# A helical minibinder against a hydrolase

A tyrosine, set in a helical stretch beside several leucines, marks the site on this hydrolase where an 84-residue minibinder is modelled to sit. All structures and outcomes here come from prediction, not measurement, and real binding may differ.

Target: MDIPSSFIIHESRYWILNQRMDSALPGYLMLSAKQMTNSLAALPLEAQAELGMLQARIQHAIEADLRPKRLYIGRFGHDAGYSIHFHFIPVYDWVEALFWLDERYRLLQTFGSIDSALLQTDGAELMLFVWREFCERPVPPPVQGPCVDDVIAALRSALDCELPH

Starting binder: MEYDEDIFKTEKDKLIAEVLLAAAVKIVIAEENGDDEKVDKYFDRMEDFAEANGNDKAYKLVKKGREESAEEMLEFLLEKLLSR

Structure prediction before any mutation:
């Protein structure tokens, strides 16, 4: 795994947590298995158990320190030859406000209601907005809060101070 | 139906297809109701959505559905998403 140390937030026995390197969204994290497999069941039982505890610890740290409006946790990507990884995608109030200002991304909403897009259970259009605007766009929207470096430092501190179970 | 079989290969592309499918259902309903204004508006929005996401294959799919048949576009989206 070739993750620069400046982007690594936490490392456990079986997993590495880093700020997503190709995303301008502070706090968009990737939790990747150290073992080179794309199957969760192929990991040792201890790695599988550690995943559950890590997800809870990471969610708590993000919610306490970054206070996003929403946090999406998901597995995407099924390419063979890559380790299994999970996305942690914080949607801050200012990110969601940008989404609501750009009707191109809001196909499914009932027109004229800001709440109609928020009734979608999986947040599909919001996620597509985040990926396009913060991960793919050459000039992403300006960040309206702590930058990537500040977020990395805050989460390092939060996760290093928590007691293991 | 002459659509690209690999049009929605990645997980991101499949998510785009799910959003387009929901919109296609609304278009077919609008056609059944004779609401040409909604049909036109929803196709405009679907084209804008595909373009905003940078997905050329999705854009071409929507254009073809608009020019030929919304119902065939819906059937294609259903077939691709149900065969996952």
């Amino acid at each position: 795994m070739d993750i620069p140390s400046s982007f690594i937030i936490h490392e456990s026995r079986y997993w590495i947590l880093n700020q997503r390197m190709d995303s301008a969204l502070p706090g968009y994290l990737m939790l990747s298995a150290k073992q080179m497999t794309n199957s969760l069941a192929a990991l040792p039982l201890e790695a599988q158990a550690e995943l559950g505890m890590l997800q809870a610890r990471i969610q708590h740290a993000i919610e306490a320190d970054l206070r996003p409006k929403r946090l999406y946790i998901g597995r995407f990507g099924h390419d063979a030859g890559y380790s299994i990884h999970f996305h942690f995608i914080p949607v801050y109030d200012w990110v969601e406000a940008l989404f609501w200002l750009d009707e191109r991304y809001r196909l499914l909403q009932t027109f004229g209601s800001i709440d109609s897009a928020l009734l979608q259970t999986d947040g599909a259009e919001l996620m597509l907005f985040v990926w396009r605007e913060f991960c793919e766009r050459p000039v992403p929207p300006p960040v309206q809060g702590p930058c990537v470096d500040d977020v990395i430092a805050a989460l390092r501190s939060a996760l290093d101070c928590e007691l293991p179970h | 139906m002459e659509y690209d079989e690999d049009i929605f290969k990645t997980e991101k592309d499949k998510l785009i297809a799910e959003v387009l499918l929901a919109a296609a259902v609304k278009i077919v309903i609008a056609e059944e109701n004779g609401d040409d204004e909604k049909v036109d508006k929803y196709f405009d929005r679907m084209e804008d959505f595909a373009e905003a996401n940078g997905n050329d294959k999705a854009y071409k799919l929507v254009k073809k559905g608009r020019e030929e048949s919304a119902e065939e576009m819906l059937e294609f989206l259903l077939e691709k998403l149900l065969s996952r």

The binder's first two helices cover target Tyr105, Leu107, Leu108 and Leu128. Each design makes one or more swaps in the parent, the best binder so far, and is compared with it.

## The hydrophobic patch and its borders

The first design has arginine in place of Lys12, isoleucine in place of Phe49 and valine in place of Ala52. It is predicted to be severely damaging, and the parent stays. In the parent, Lys12 lies against target Leu128 and Trp131 and forms a salt bridge with Glu136, Phe49 covers Tyr105, Leu107 and Leu128, and Ala52 sits against Arg104 and Tyr105. The new design has no reliable placement, so its contacts cannot be read. Isoleucine and valine branch close to the backbone and may fit poorly, but no single swap can be blamed.

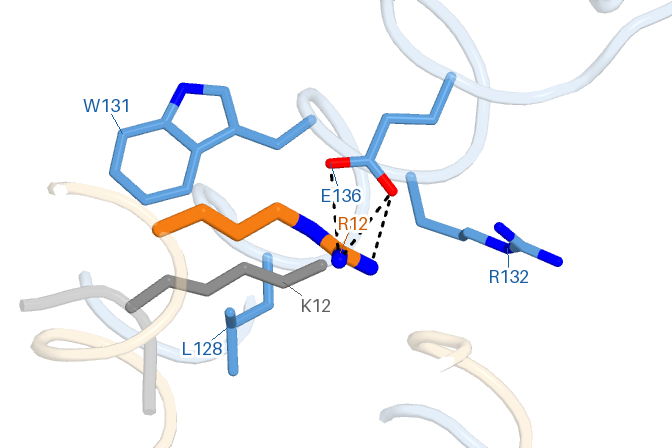
Arginine in place of binder Lys12, near target Leu128, Trp131, Arg132 and Glu136, with the old side chain gray, the new one orange and the target's residues blue. These views use one predicted model apiece and draw its polar contacts as dashes; the discussion ignores those that don't recur across predictions.

With phenylalanine in place of Lys26 and arginine in place of Glu71, the binder is predicted to bind more tightly, and this design becomes the parent. Lys26, on the first helix, only grazes target Leu108, whereas the new ring rests on Phe111. Binder Leu15 meanwhile loses touch with target Trp131. Position 71, on the fourth helix, makes no lasting contact with either side chain, so the aromatic pairing is the likelier cause, though it is not tested alone.

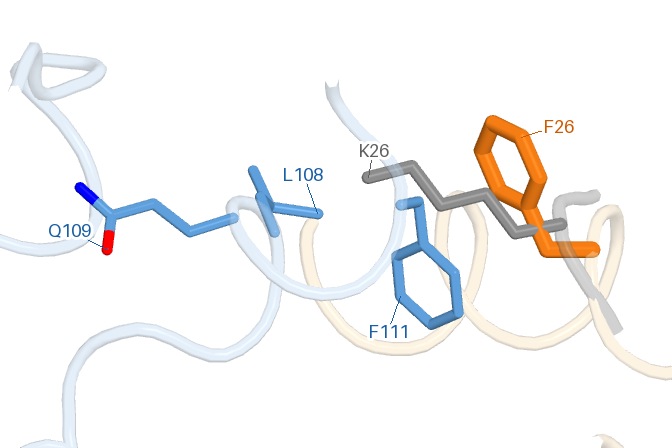
Phenylalanine in place of binder Lys26, with target Leu108, Gln109 and Phe111.

Next come leucine in place of Glu11, leucine in place of Ala22 and methionine in place of Phe49. The combination is predicted to be very damaging and is dropped. The parent's Glu11 touches target Phe76, Ala22 just reaches Leu108, and Phe49 lies on Tyr105 and Leu107; after the swaps, the binder's position is uncertain. Losing the flat ring at 49 may matter, as may crowding at 22.

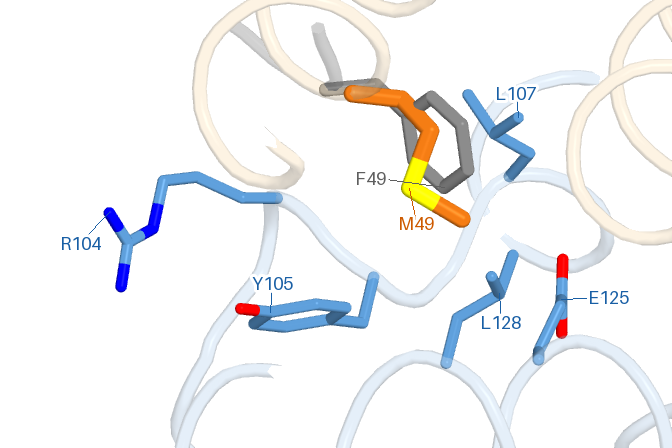
Methionine in place of binder Phe49, with target Arg104, Tyr105, Leu107, Glu125 and Leu128.

## Along the second helix

Glutamine in place of Arg45, as the only swap, is predicted to bind far more weakly, so arginine stays. Arg45 hydrogen-bonds to target Thr110 and to the backbone of Glu103 and Arg106. Glutamine merely rests against Thr110 and Phe111, and binder Tyr42 and Asn53 lose contacts while Ala22 and Met46 gain some. Arginine's reach and its fan of hydrogen-bond donors probably anchor this helix.

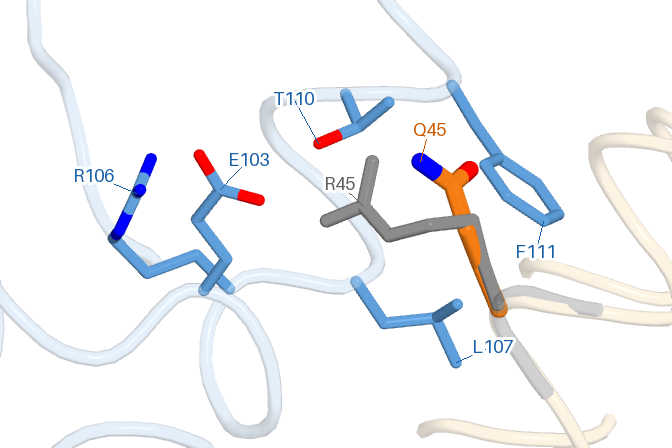
Glutamine in place of binder Arg45, with target Glu103, Arg106, Leu107, Thr110 and Phe111.

Leucine in place of Asn53 is predicted to be advantageous and passes into the parent. Asparagine touches only target Tyr105, while leucine also reaches Leu128. A nonpolar side chain between these two plausibly buries more hydrophobic surface, enough to outweigh the lost backbone hydrogen bond from binder Ala52 to target Tyr105 and the looser fit of binder Lys12 against target Glu136.

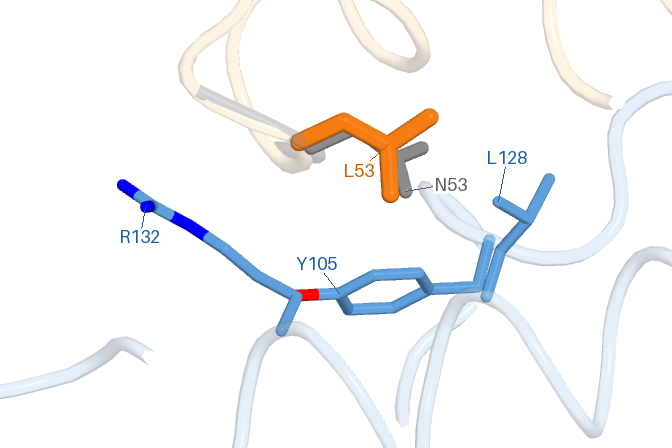
Leucine in place of binder Asn53, with target Tyr105, Leu128 and Arg132.

## The first helix and its neighbours

A design with leucine in place of Glu11, isoleucine in place of Val19 and valine in place of Ala22 is predicted to bind more tightly, and all three swaps are carried forward. Position 11 still touches target Phe76. Ile19 keeps Leu107 and Leu108 but leaves Glu125, and Val22 settles against Leu108, which alanine scarcely reached. Binder Ala52 regains its hydrogen bond to target Tyr105, while binder Leu15 leaves target Ala124. Slightly larger aliphatic side chains may fill the space around Leu108 better.

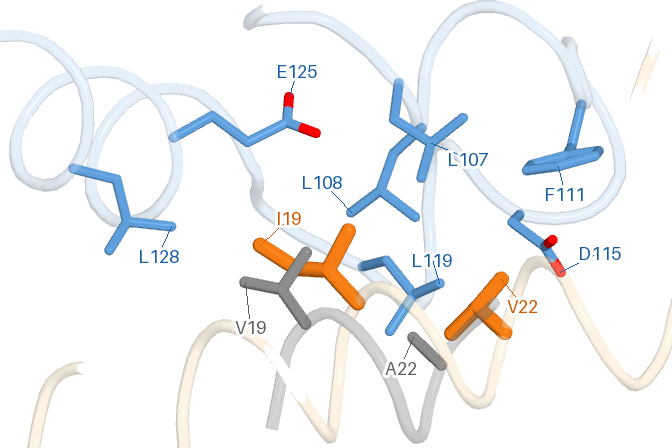
Isoleucine in place of binder Val19 and valine in place of Ala22, with target residues including Leu107, Leu108, Phe111 and Glu125.

Restoring glutamate in place of Leu11 is predicted to be tolerated, with no clear change, and the parent keeps leucine. Both side chains lie against target Phe76. The preceding gain therefore probably comes from position 19, position 22 or both.

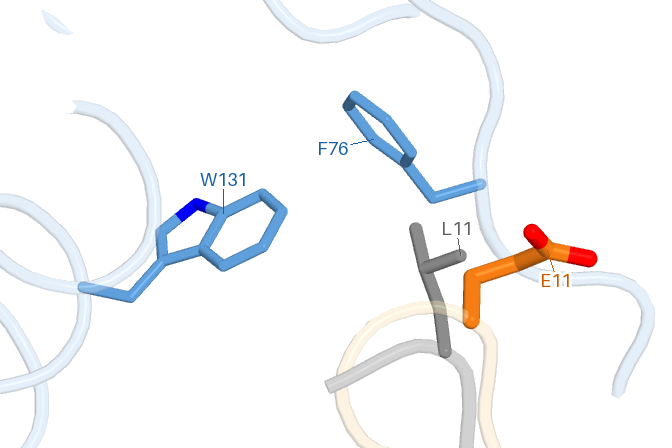
Glutamate in place of binder Leu11, with target Phe76 and Trp131.

Weaker binding is predicted for valine in place of Ile19, lysine in place of Val22 and lysine in place of Arg45, and none is kept. Val19 regains target Glu125, Lys22 stays on Leu108 and adds a salt bridge to Asp122, and Lys45 pairs with Glu103. However, the hydrogen bonds of Arg45 disappear, as do binder Tyr42's contact with target Thr110 and binder Ala52's bond to target Tyr105. Salt bridges exposed to water often contribute little, which may be why they do not compensate.

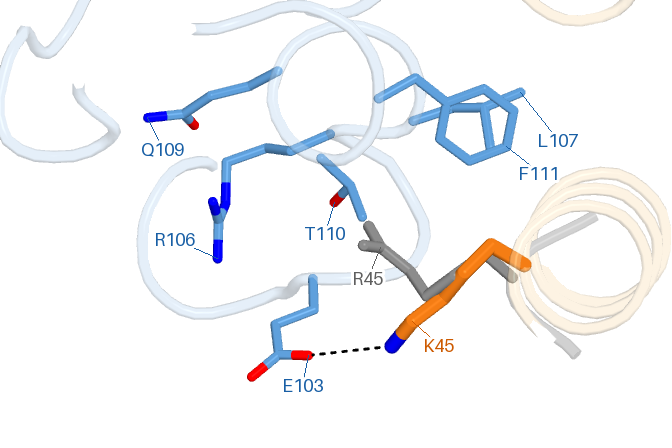
Lysine in place of binder Arg45, with target residues including Glu103, Arg106, Thr110 and Phe111.

Phenylalanine in place of Lys14 is predicted to make little difference, and the parent stands. Although on the first helix, neither side chain makes a sustained contact with the target.

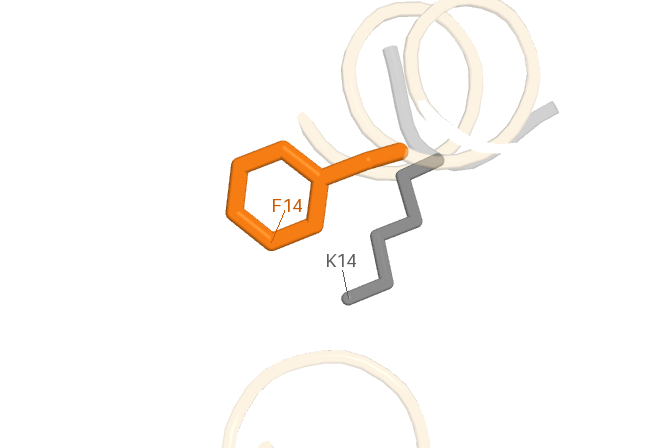
Phenylalanine in place of binder Lys14, with no target residue near enough to draw.

## The rim of the interface

Glutamate in place of Asp6, leucine in place of Val22 and tyrosine in place of Ala52 are together predicted to be strongly damaging, and are set aside. Position 6, in a loop, stays clear of the target, and Leu22 still meets target Leu108. Tyr52 keeps Arg104, Tyr105 and the backbone hydrogen bond to Arg132, but trades the bond to Tyr105 for one to Arg137. These modest changes do not explain so large a loss. Excess bulk at 22 or 52 is possible, since leucine at 22 and a larger residue at 52 each appear in an earlier design that fares very poorly.

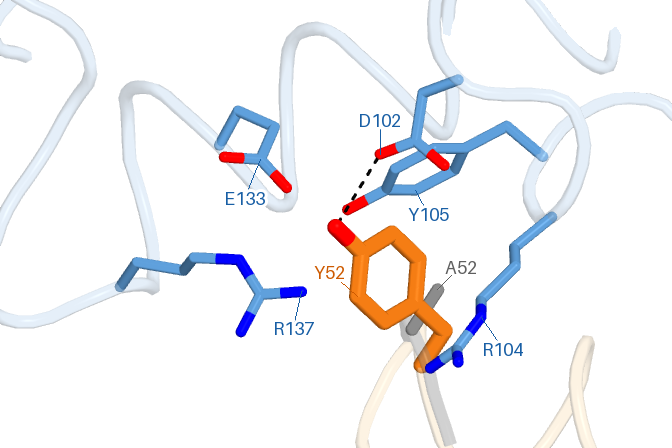
Tyrosine in place of binder Ala52, with target Asp102, Arg104, Tyr105, Glu133 and Arg137.

The parent is also retained over valine in place of Ile7, which is predicted to be neutral. Neither residue, early in the first helix, holds a contact with the target.

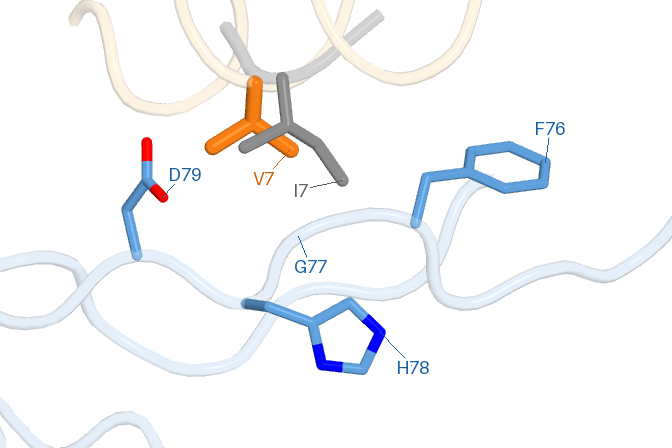
Valine in place of binder Ile7, with target Phe76, Gly77, His78 and Asp79.

Another design carries lysine in place of Val22 and lysine in place of Arg45, this time retaining Ile19. It is predicted to bind more weakly and is not adopted. The salt bridges to target Asp122 and Glu103 form again, Arg45's hydrogen bonds are again lost, and binder Lys12 and Tyr42 leave target Trp131 and Thr110, respectively. The lysines thus suffice for a loss. Their shares are unknown, but the glutamine result suggests that position 45 needs arginine's hydrogen bonding and not simply a positive charge.

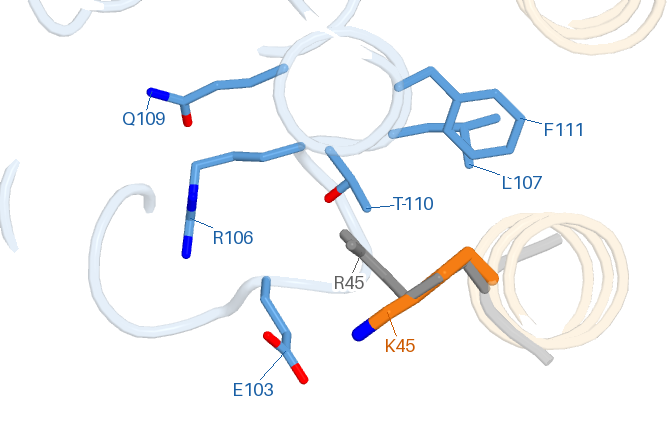
Lysine in place of binder Arg45, beside target Glu103, Arg106, Leu107, Gln109, Thr110 and Phe111.

Leucine in place of Met1 is predicted to leave binding essentially unchanged, and methionine remains. This terminal loop position has no stable contact before or after.

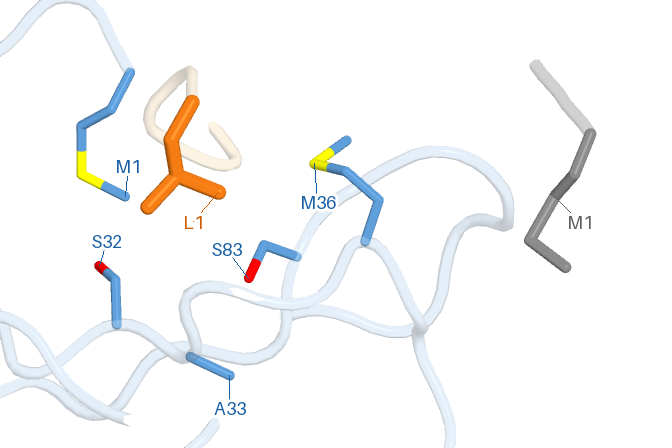
Leucine in place of binder Met1, with the old binder overlaid on the new pose and target Met1, Ser32, Ala33, Met36 and Ser83 drawn.

## Around target Leu128

Asparagine in place of Ile7, with phenylalanine in place of Ile16, is predicted to be damaging, leaving the parent as it is. Asn7 gains contact with target Gly77, His78 and Asp79, and binder Ala52 adds a backbone hydrogen bond to target Arg137. Phe16, however, only brushes target Leu128, against which isoleucine sits snugly. A poorly fitting ring could explain the loss, though the swaps are not separated.

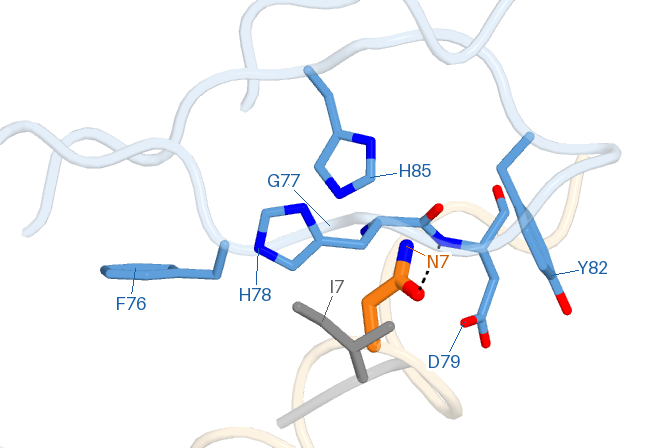
Asparagine in place of binder Ile7, with target residues including Phe76, Gly77, His78 and Asp79.

Glutamine in place of Asp4, phenylalanine in place of Leu15 and tryptophan in place of Phe49 are predicted to be tolerated without benefit, so the parent is kept. Position 4 remains out of contact. Phe15 extends from target Leu128 to Ala124 and Trp131, while Trp49 keeps Tyr105 and Leu107, adds Leu128 and hydrogen-bonds to the backbone of Tyr105. The extra contacts bring no predicted gain, but a larger aromatic ring appears acceptable at 49.

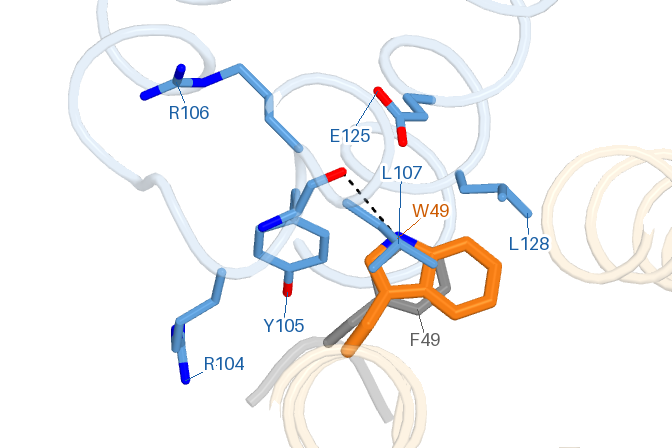
Tryptophan in place of binder Phe49, with target residues including Tyr105, Leu107 and Leu128.

## What the target asks of a binder

The best design carries Leu11, Ile19, Val22, Phe26, Leu53 and Arg71. It is predicted to bind far more tightly than the starting binder, through a confidently modelled interface.

Final binder: MEYDEDIFKTLKDKLIAEILLVAAVFIVIAEENGDDEKVDKYFDRMEDFAEALGNDKAYKLVKKGREESAREMLEFLLEKLLSR

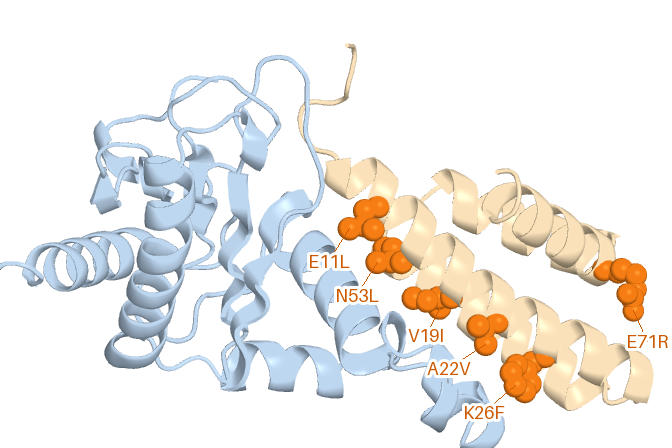
The final complex, with the target pale blue, the binder pale orange and side chains that differ from the start as orange spheres.

The predictions most clearly favor arginine at binder position 45, hydrogen-bonding to target Thr110 and the backbone of Glu103 and Arg106, and leucine at 53, between target Tyr105 and Leu128. From combined swaps, they also favor phenylalanine at 26 against target Phe111 and Ile114, medium-sized aliphatic residues at 19 and 22 over Leu107 and Leu108, an aromatic ring at 49 and alanine at 52. Binder Lys12, Leu15 and Ile16 complete the cover of target Leu128, while position 11 accepts leucine or glutamate.

The predictions argue against glutamine at 45 and against lysines at 22 and 45 together, despite their salt bridges. Less certainly, they disfavor a nonaromatic residue at 49, leucine at 22, added bulk at 52 and phenylalanine at 16. Single swaps that stay out of contact, at positions 1, 7 and 14, offer no predicted gain.